The starting design was a nanobody (VHH) modelled against an ACP-like domain-containing protein from Pseudomonadota, with all three of its CDR loops resting on a patch of strands and neighbouring loops. Every structure and outcome here is a computed prediction, and none was measured in an assay. Residues are numbered sequentially along each chain, not by an antibody scheme.

Target sequence: MKALKTLAPALVLGMALTGVAHAETMDARQADATTTKVRQTAYQCSIGGKVKVTYGLNKQNLPTYAKAHLGGKTRFLPINLAHSDIAGTSFGDENSWNIDTSALTLNNYHKADLMVQDPDSVIAYKNCRVIGTKKIKG

Starting nanobody: QVQLVESGGGLVRPGGSLRLSCAASGSISSFYYMGWYRQAPGKQRELVARIRRSGFLNYADSVKGRFTISRDNAKNAVYLQMNSLKPEDTAVYYCNALPSISSPDSYWGQGTQVTVSS

In CDR1, the binder's Tyr32 and Tyr33 lay against the target's Met115. In CDR2, Arg50 hydrogen-bonded to the target's Gln117 and Ser121 backbone, Arg52 paired with the target's Asp100, and Ser54 and Phe56 flanked the target's His83. From CDR3, Leu98 and Ile101 added nonpolar contacts. A script chose mutations in the binder, and each trial was compared with the best design so far, called the baseline.

Trial 1 was Y32F+R52S. The binder's Tyr32 had hydrogen-bonded to target Asp100 and rested on it and Met115, while Arg52 had a salt bridge to that aspartate and a hydrogen bond to target Asn98. The variant was predicted to be far less able to bind. It had no reliable pose. Serine may have been too small to fill the arginine's place, though the two mutations could not be separated.

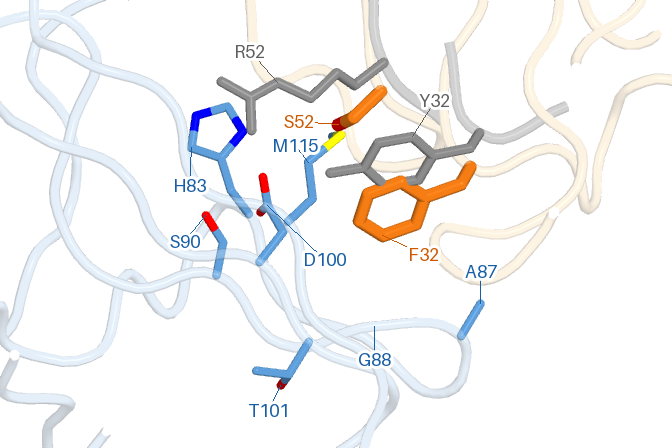
Y32F+R52S near target Asp100 and Met115, with old side chains gray, new ones orange and target residues blue. In every panel, a dashed line is a polar contact in that particular model; the text counts only contacts that most of the models share.

Trial 2, S54K, replaced a CDR2 serine that touched target His83 and bonded to it through the binder's backbone. The reading was a predicted loss in affinity. No dependable pose emerged, but a long, charged lysine may fit poorly so close to the target's loop.

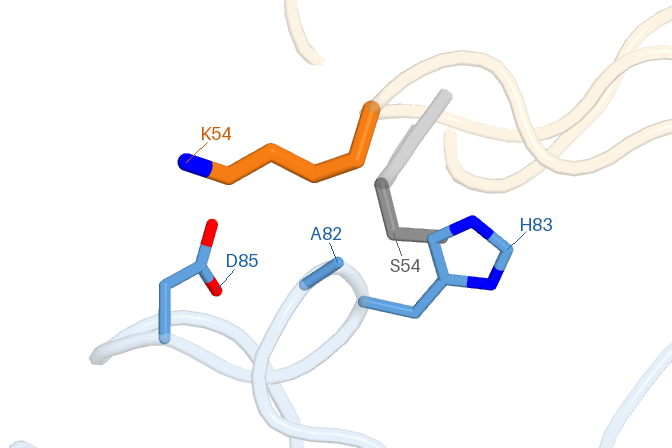
S54K with target Ala82, His83 and Asp85.

Trial 3, R52S+R53Q, changed two CDR2 arginines: Arg52, the partner of target Asn98 and Asp100, and Arg53, which leaned on target Ala87. Modelled association was strongly disfavored relative to the baseline, and the pose was uncertain. Sharing R52S with trial 1 cast suspicion on the serine without isolating it.

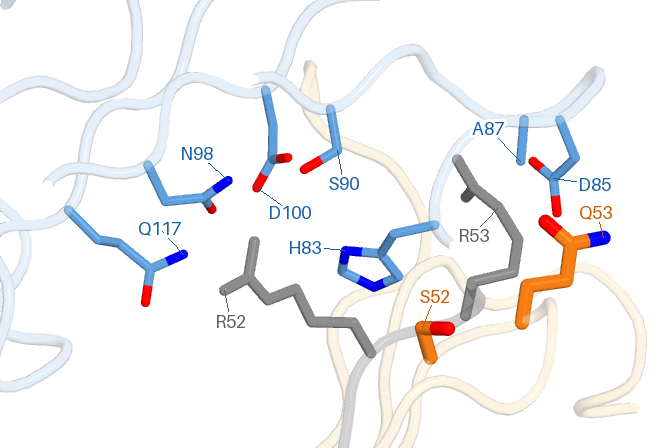
R52S+R53Q with target Ala87, Asn98 and Asp100.

Trial 4 was S54G+I101Y. The binder's Ser54 had met target His83, and Ile101 in CDR3 had nestled against target Asp100, Thr101, Asp113, Leu114 and Met115. The variant was expected to bind far less well. It could not be placed with confidence. A rigid ring may have crowded the isoleucine's site, or glycine may have loosened CDR2.

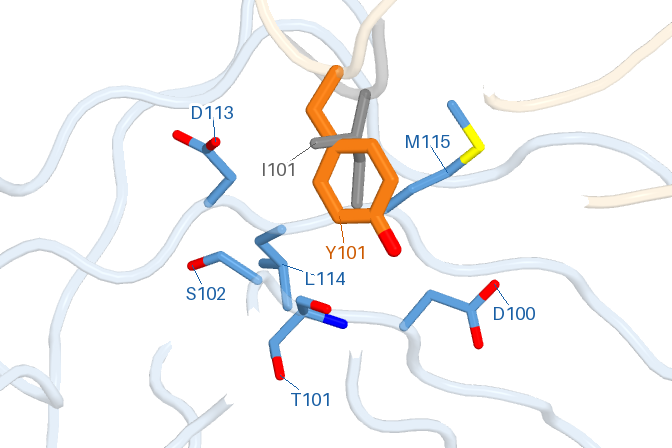
I101Y, laid onto the earlier design's pose, with target Thr101, Asp113, Leu114 and Met115.

Trial 5, Y59R, altered a CDR2 tyrosine that had no consistent contact with the target. The computed verdict was a loss in affinity. The pose was unresolved, and the contacts offered no explanation.

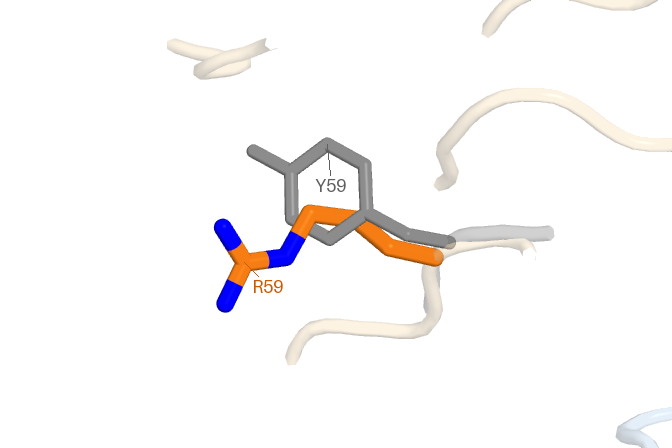
Y59R, with no target residue near enough to be drawn.

Trial 6 was S54N+N58S, both in CDR2. Ser54 had sat against target His83, and Asn58 had touched and hydrogen-bonded to target Ser121. Predicted association was favored over the baseline, and both mutations were carried forward. The binder's Asn54 kept the His83 contacts, while Ser58 kept the hydrogen bond but no longer pressed on Ser121. A compact amide plausibly suited the polar surroundings of position 54, though no added contact accounted for the gain.

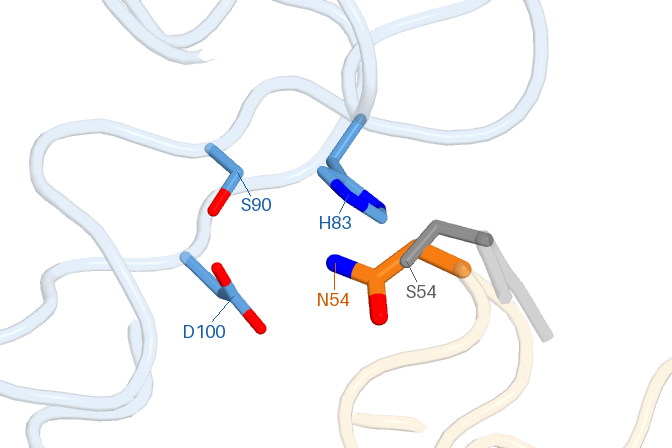
S54N with target His83, Ser90 and Asp100.

Trial 7 was Y59R+I101M. The binder's Tyr59 still had no steady partner, and Ile101 lay against target Asp100, Thr101 and Asp113 through Met115. The variant was predicted to be better able to bind and became the baseline. Met101 touched the same residues, and Arg59 made no lasting contact. The binder's Arg53 left target Ala87, and Ser58 lost its bond to target Ser121. Flexible methionine may have fitted the surface more comfortably. Y59R alone had hurt, but on a different baseline, so the credit remained uncertain.

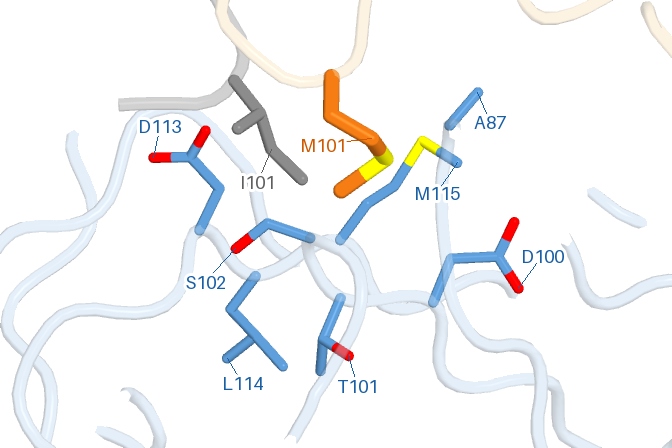
I101M with target Asp100, Thr101, Asp113, Leu114 and Met115.

Trial 8 was R52L+L98D. Arg52 in CDR2 had been salt-bridged to target Asp100, and Leu98 in CDR3 had rested on target Lys126. The reading was a predicted gain in affinity, and both mutations were kept. The binder's Leu52 settled against target Asp100 and Met115, which Met101 released, and Asp98 formed a salt bridge with target Lys126. The binder's Tyr32 also reached that lysine, while Asn54 gained hydrogen bonds to target Ser90 and Asp100.

Position 52 therefore did not require a charge. Leucine probably supplied bulk that serine lacked, with Asn54 taking over as a polar partner for the target's aspartate. The new charge pair at position 98 could equally have driven the gain.

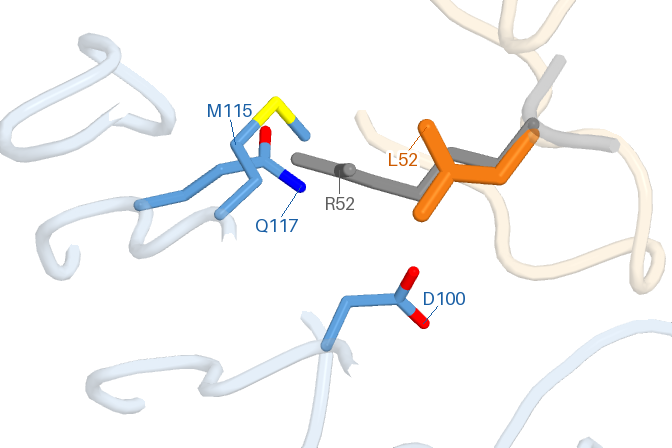
R52L with target Asp100, Met115 and Gln117, the old binder laid onto the new pose.

Trial 9 was R50T+L57H, both in CDR2. Arg50 had hydrogen-bonded to target Gln117 and the Ser121 backbone and lain against Ile123, whereas Leu57 only grazed target Glu94. Computed association was strongly disfavored, with no trustworthy pose. Threonine was presumably too short to reach the arginine's partners, but the histidine may also have been costly.

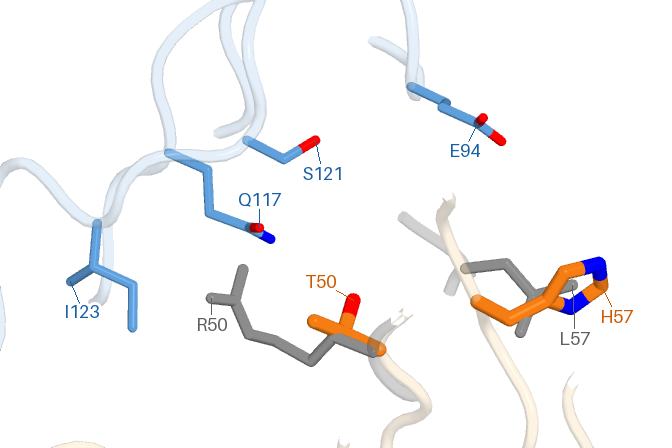
R50T+L57H, laid onto the earlier design's pose, with target Glu94, Gln117, Ser121 and Ile123.

Trial 10 was Y32M+G55Q. The binder's Tyr32 had bonded to target Asp100 and touched it, Met115 and Lys126, while Gly55 in CDR2 brushed target His83. The variant was predicted to be much less able to bind. Its placement was unreliable. Glycine permits backbone angles that other residues resist, so replacing it may have strained the loop, although neither mutation was tested alone.

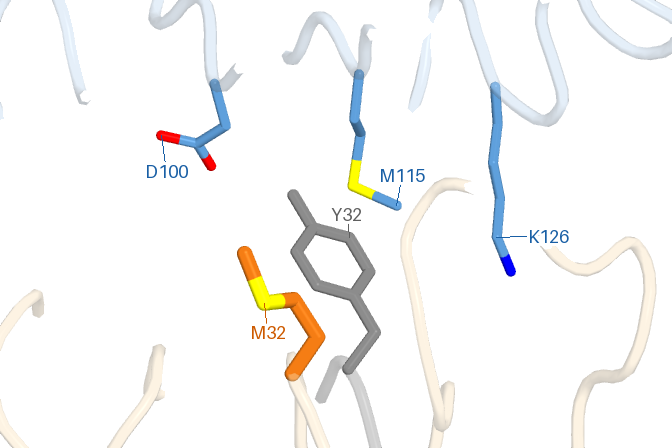
Y32M with target Asp100, Met115 and Lys126.

Trial 11 was Y33M+N54L. The binder's Tyr33 had covered target Met115 and Ile123. Asn54 had touched target His83 and Ala87 and hydrogen-bonded to Ser90, Asp100 and the His83 backbone. The computed verdict was a large loss in affinity.

The binder's Met33 touched target Lys126 instead. Leu54 stayed on target His83 and met Ser84 and Asp85, but could not make the amide's hydrogen bonds. The binder's Arg53 gained a salt bridge to target Asp85, while Tyr32 left target Lys126 and Leu52 left target Asp100. Losing both aromatic cover and polar bonds likely outweighed the new contacts.

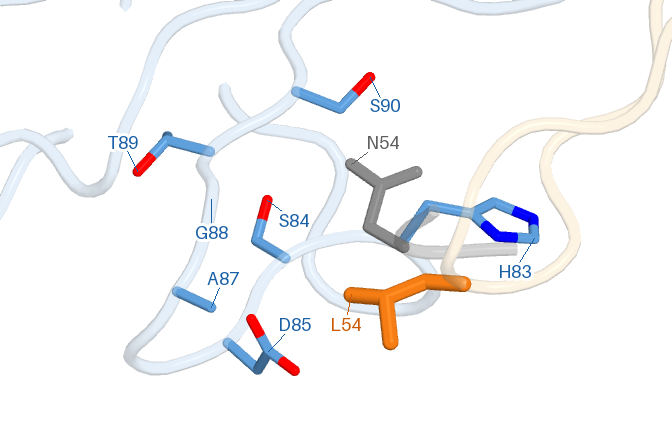
N54L with target His83, Ser84, Asp85 and Ser90.

Trial 12, L57R, replaced the CDR2 leucine that skimmed target Glu94. Modelled association was strongly disfavored relative to the baseline. Arg57 also only skimmed the glutamate, forming no salt bridge. The binder's Arg59 gained a backbone hydrogen bond to target Ser121, and Tyr32 lost target Lys126. These shifts hardly explained so large a drop; the leucine may have helped shape CDR2.

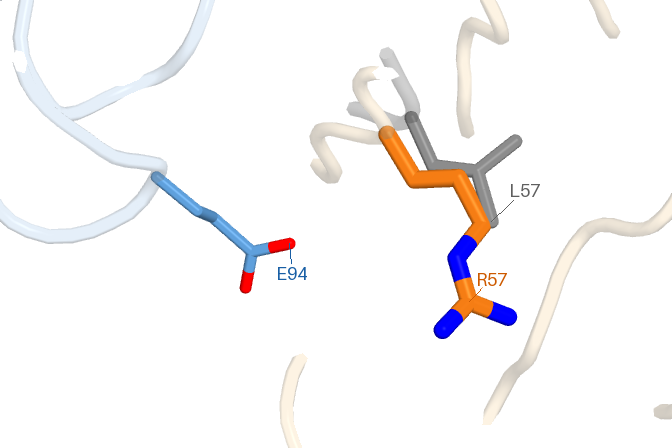
L57R with target Glu94.

Trial 13 was G55D+L57E, at CDR2 positions in faint contact with target His83 and Glu94, respectively. The variant was expected to be far less able to bind. No convincing pose was found. The added acids may have been repelled by the target's Asp93 and Glu94. However, every variant replacing either binder residue had fared badly regardless of charge, which pointed more toward disturbed loop shape.

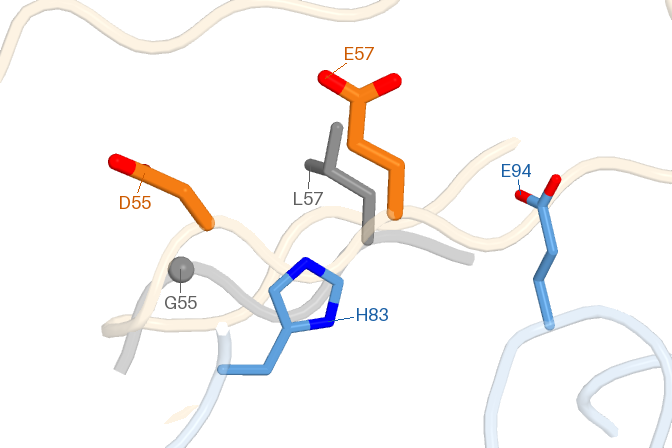
G55D+L57E with target His83 and Glu94.

Trial 14 was Y32H+D98Y. The binder's Tyr32 had contacted target Asp100, Met115 and Lys126, and Asp98 had been salt-bridged to that lysine. The reading was a large predicted loss in affinity. His32 kept only target Met115, and Tyr98 lay against target Lys126 with no charge to offer. The binder's Leu52, Asn54 and Lys64 lost contacts with target Met115, Asp100 and Glu94, respectively, while Phe56 picked up target Glu94 and Met101 regained target Asp100. The broken salt bridge was a plausible cause, but it was not isolated.

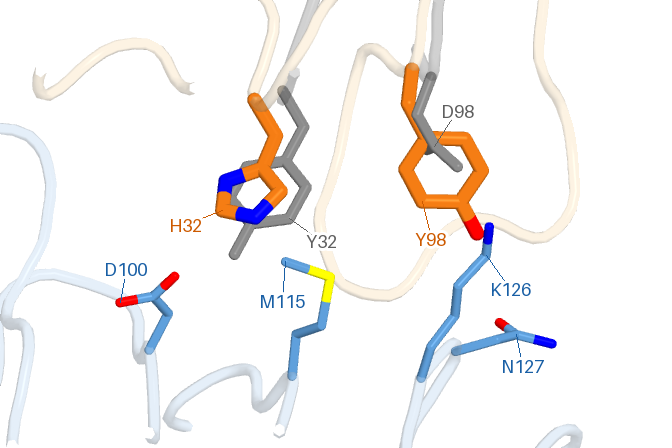
Y32H+D98Y with target Asp100, Met115 and Lys126.

Trial 15, Y32V, changed only the CDR1 tyrosine that bonded to target Asp100 and touched Met115 and Lys126. Predicted association was on par with the baseline, which stayed unchanged. Val32 scarcely reached target Met115, the binder's Asn54 lost its bond to target Asp100, and framework Leu47 left target Ser121. The binder's Met101 regained target Asp100 and Met115, perhaps compensating. Tyrosine thus looked dispensable here, shifting suspicion toward the partner mutations in trials 1, 10 and 14.

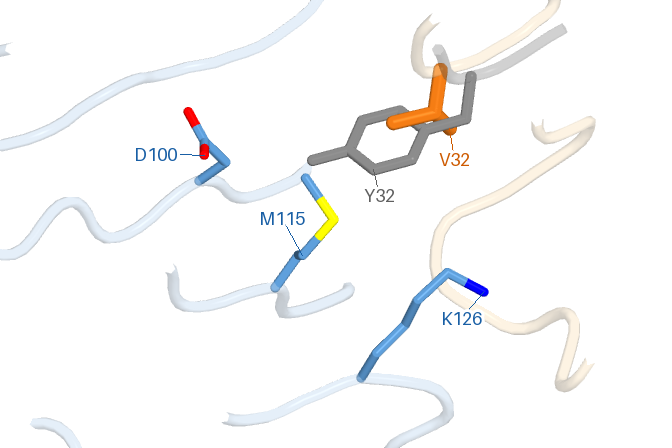
Y32V with target Asp100, Met115 and Lys126.

Trial 16, S102L, replaced a CDR3 serine in glancing contact with target Asn127. The variant was predicted to be better able to bind, and the mutation was kept. The binder's Leu102 rested on target Asp113, while Arg59 lost a backbone hydrogen bond to target Glu94. The larger side chain probably covered surface at the interface edge that serine had left open.

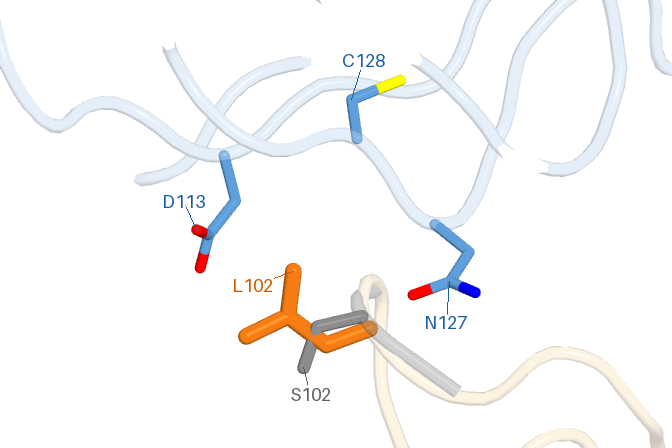
S102L with target Asp113, Asn127 and Cys128.

The best design overall carried R52L+S54N+N58S+Y59R+L98D+I101M+S102L. It was predicted to bind far better than the start, with a confidently modelled interface. In that model, the binder's Arg59 and framework Lys64 formed salt bridges with target Glu94, and Ser58 hydrogen-bonded to target Gln117. One possible strain remained, with the binder's Asp61 close to the target's like-charged Asp120.

Final nanobody: QVQLVESGGGLVRPGGSLRLSCAASGSISSFYYMGWYRQAPGKQRELVARILRNGFLSRADSVKGRFTISRDNAKNAVYLQMNSLKPEDTAVYYCNADPSMLSPDSYWGQGTQVTVSS

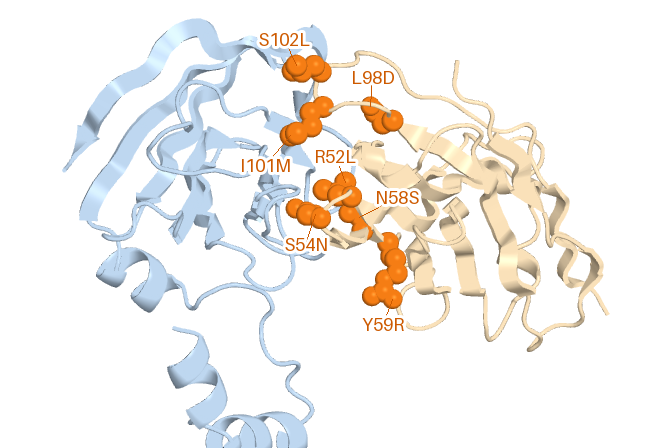
The whole final complex, with the target pale blue, the binder pale orange and side chains that differ from the start as orange spheres.

For this target, the predictions favored nonpolar cover around Met115, ringed by well-matched polar partners. The cover came from the binder's Tyr33 and Leu52, with flexible Met101 and aliphatic Leu102 extending it toward target Asp113. Around it, the favored designs had a long arginine at binder position 50 for target Gln117 and Ser121, a compact amide at 54 for target His83, Ser90 and Asp100, and an acid at 98 for target Lys126. Most of these preferences came from paired mutations, and only Leu102 was shown to help on its own. Binder position 32 tolerated valine despite the tyrosine's contacts.

The predictions disfavored variants with serine at binder position 52, threonine at 50, lysine, glycine or leucine at 54, or tyrosine at 98 or 101. They also favored leaving the binder's Gly55 and Leu57 alone, even though both lay at the fringe of the interface when they were tested.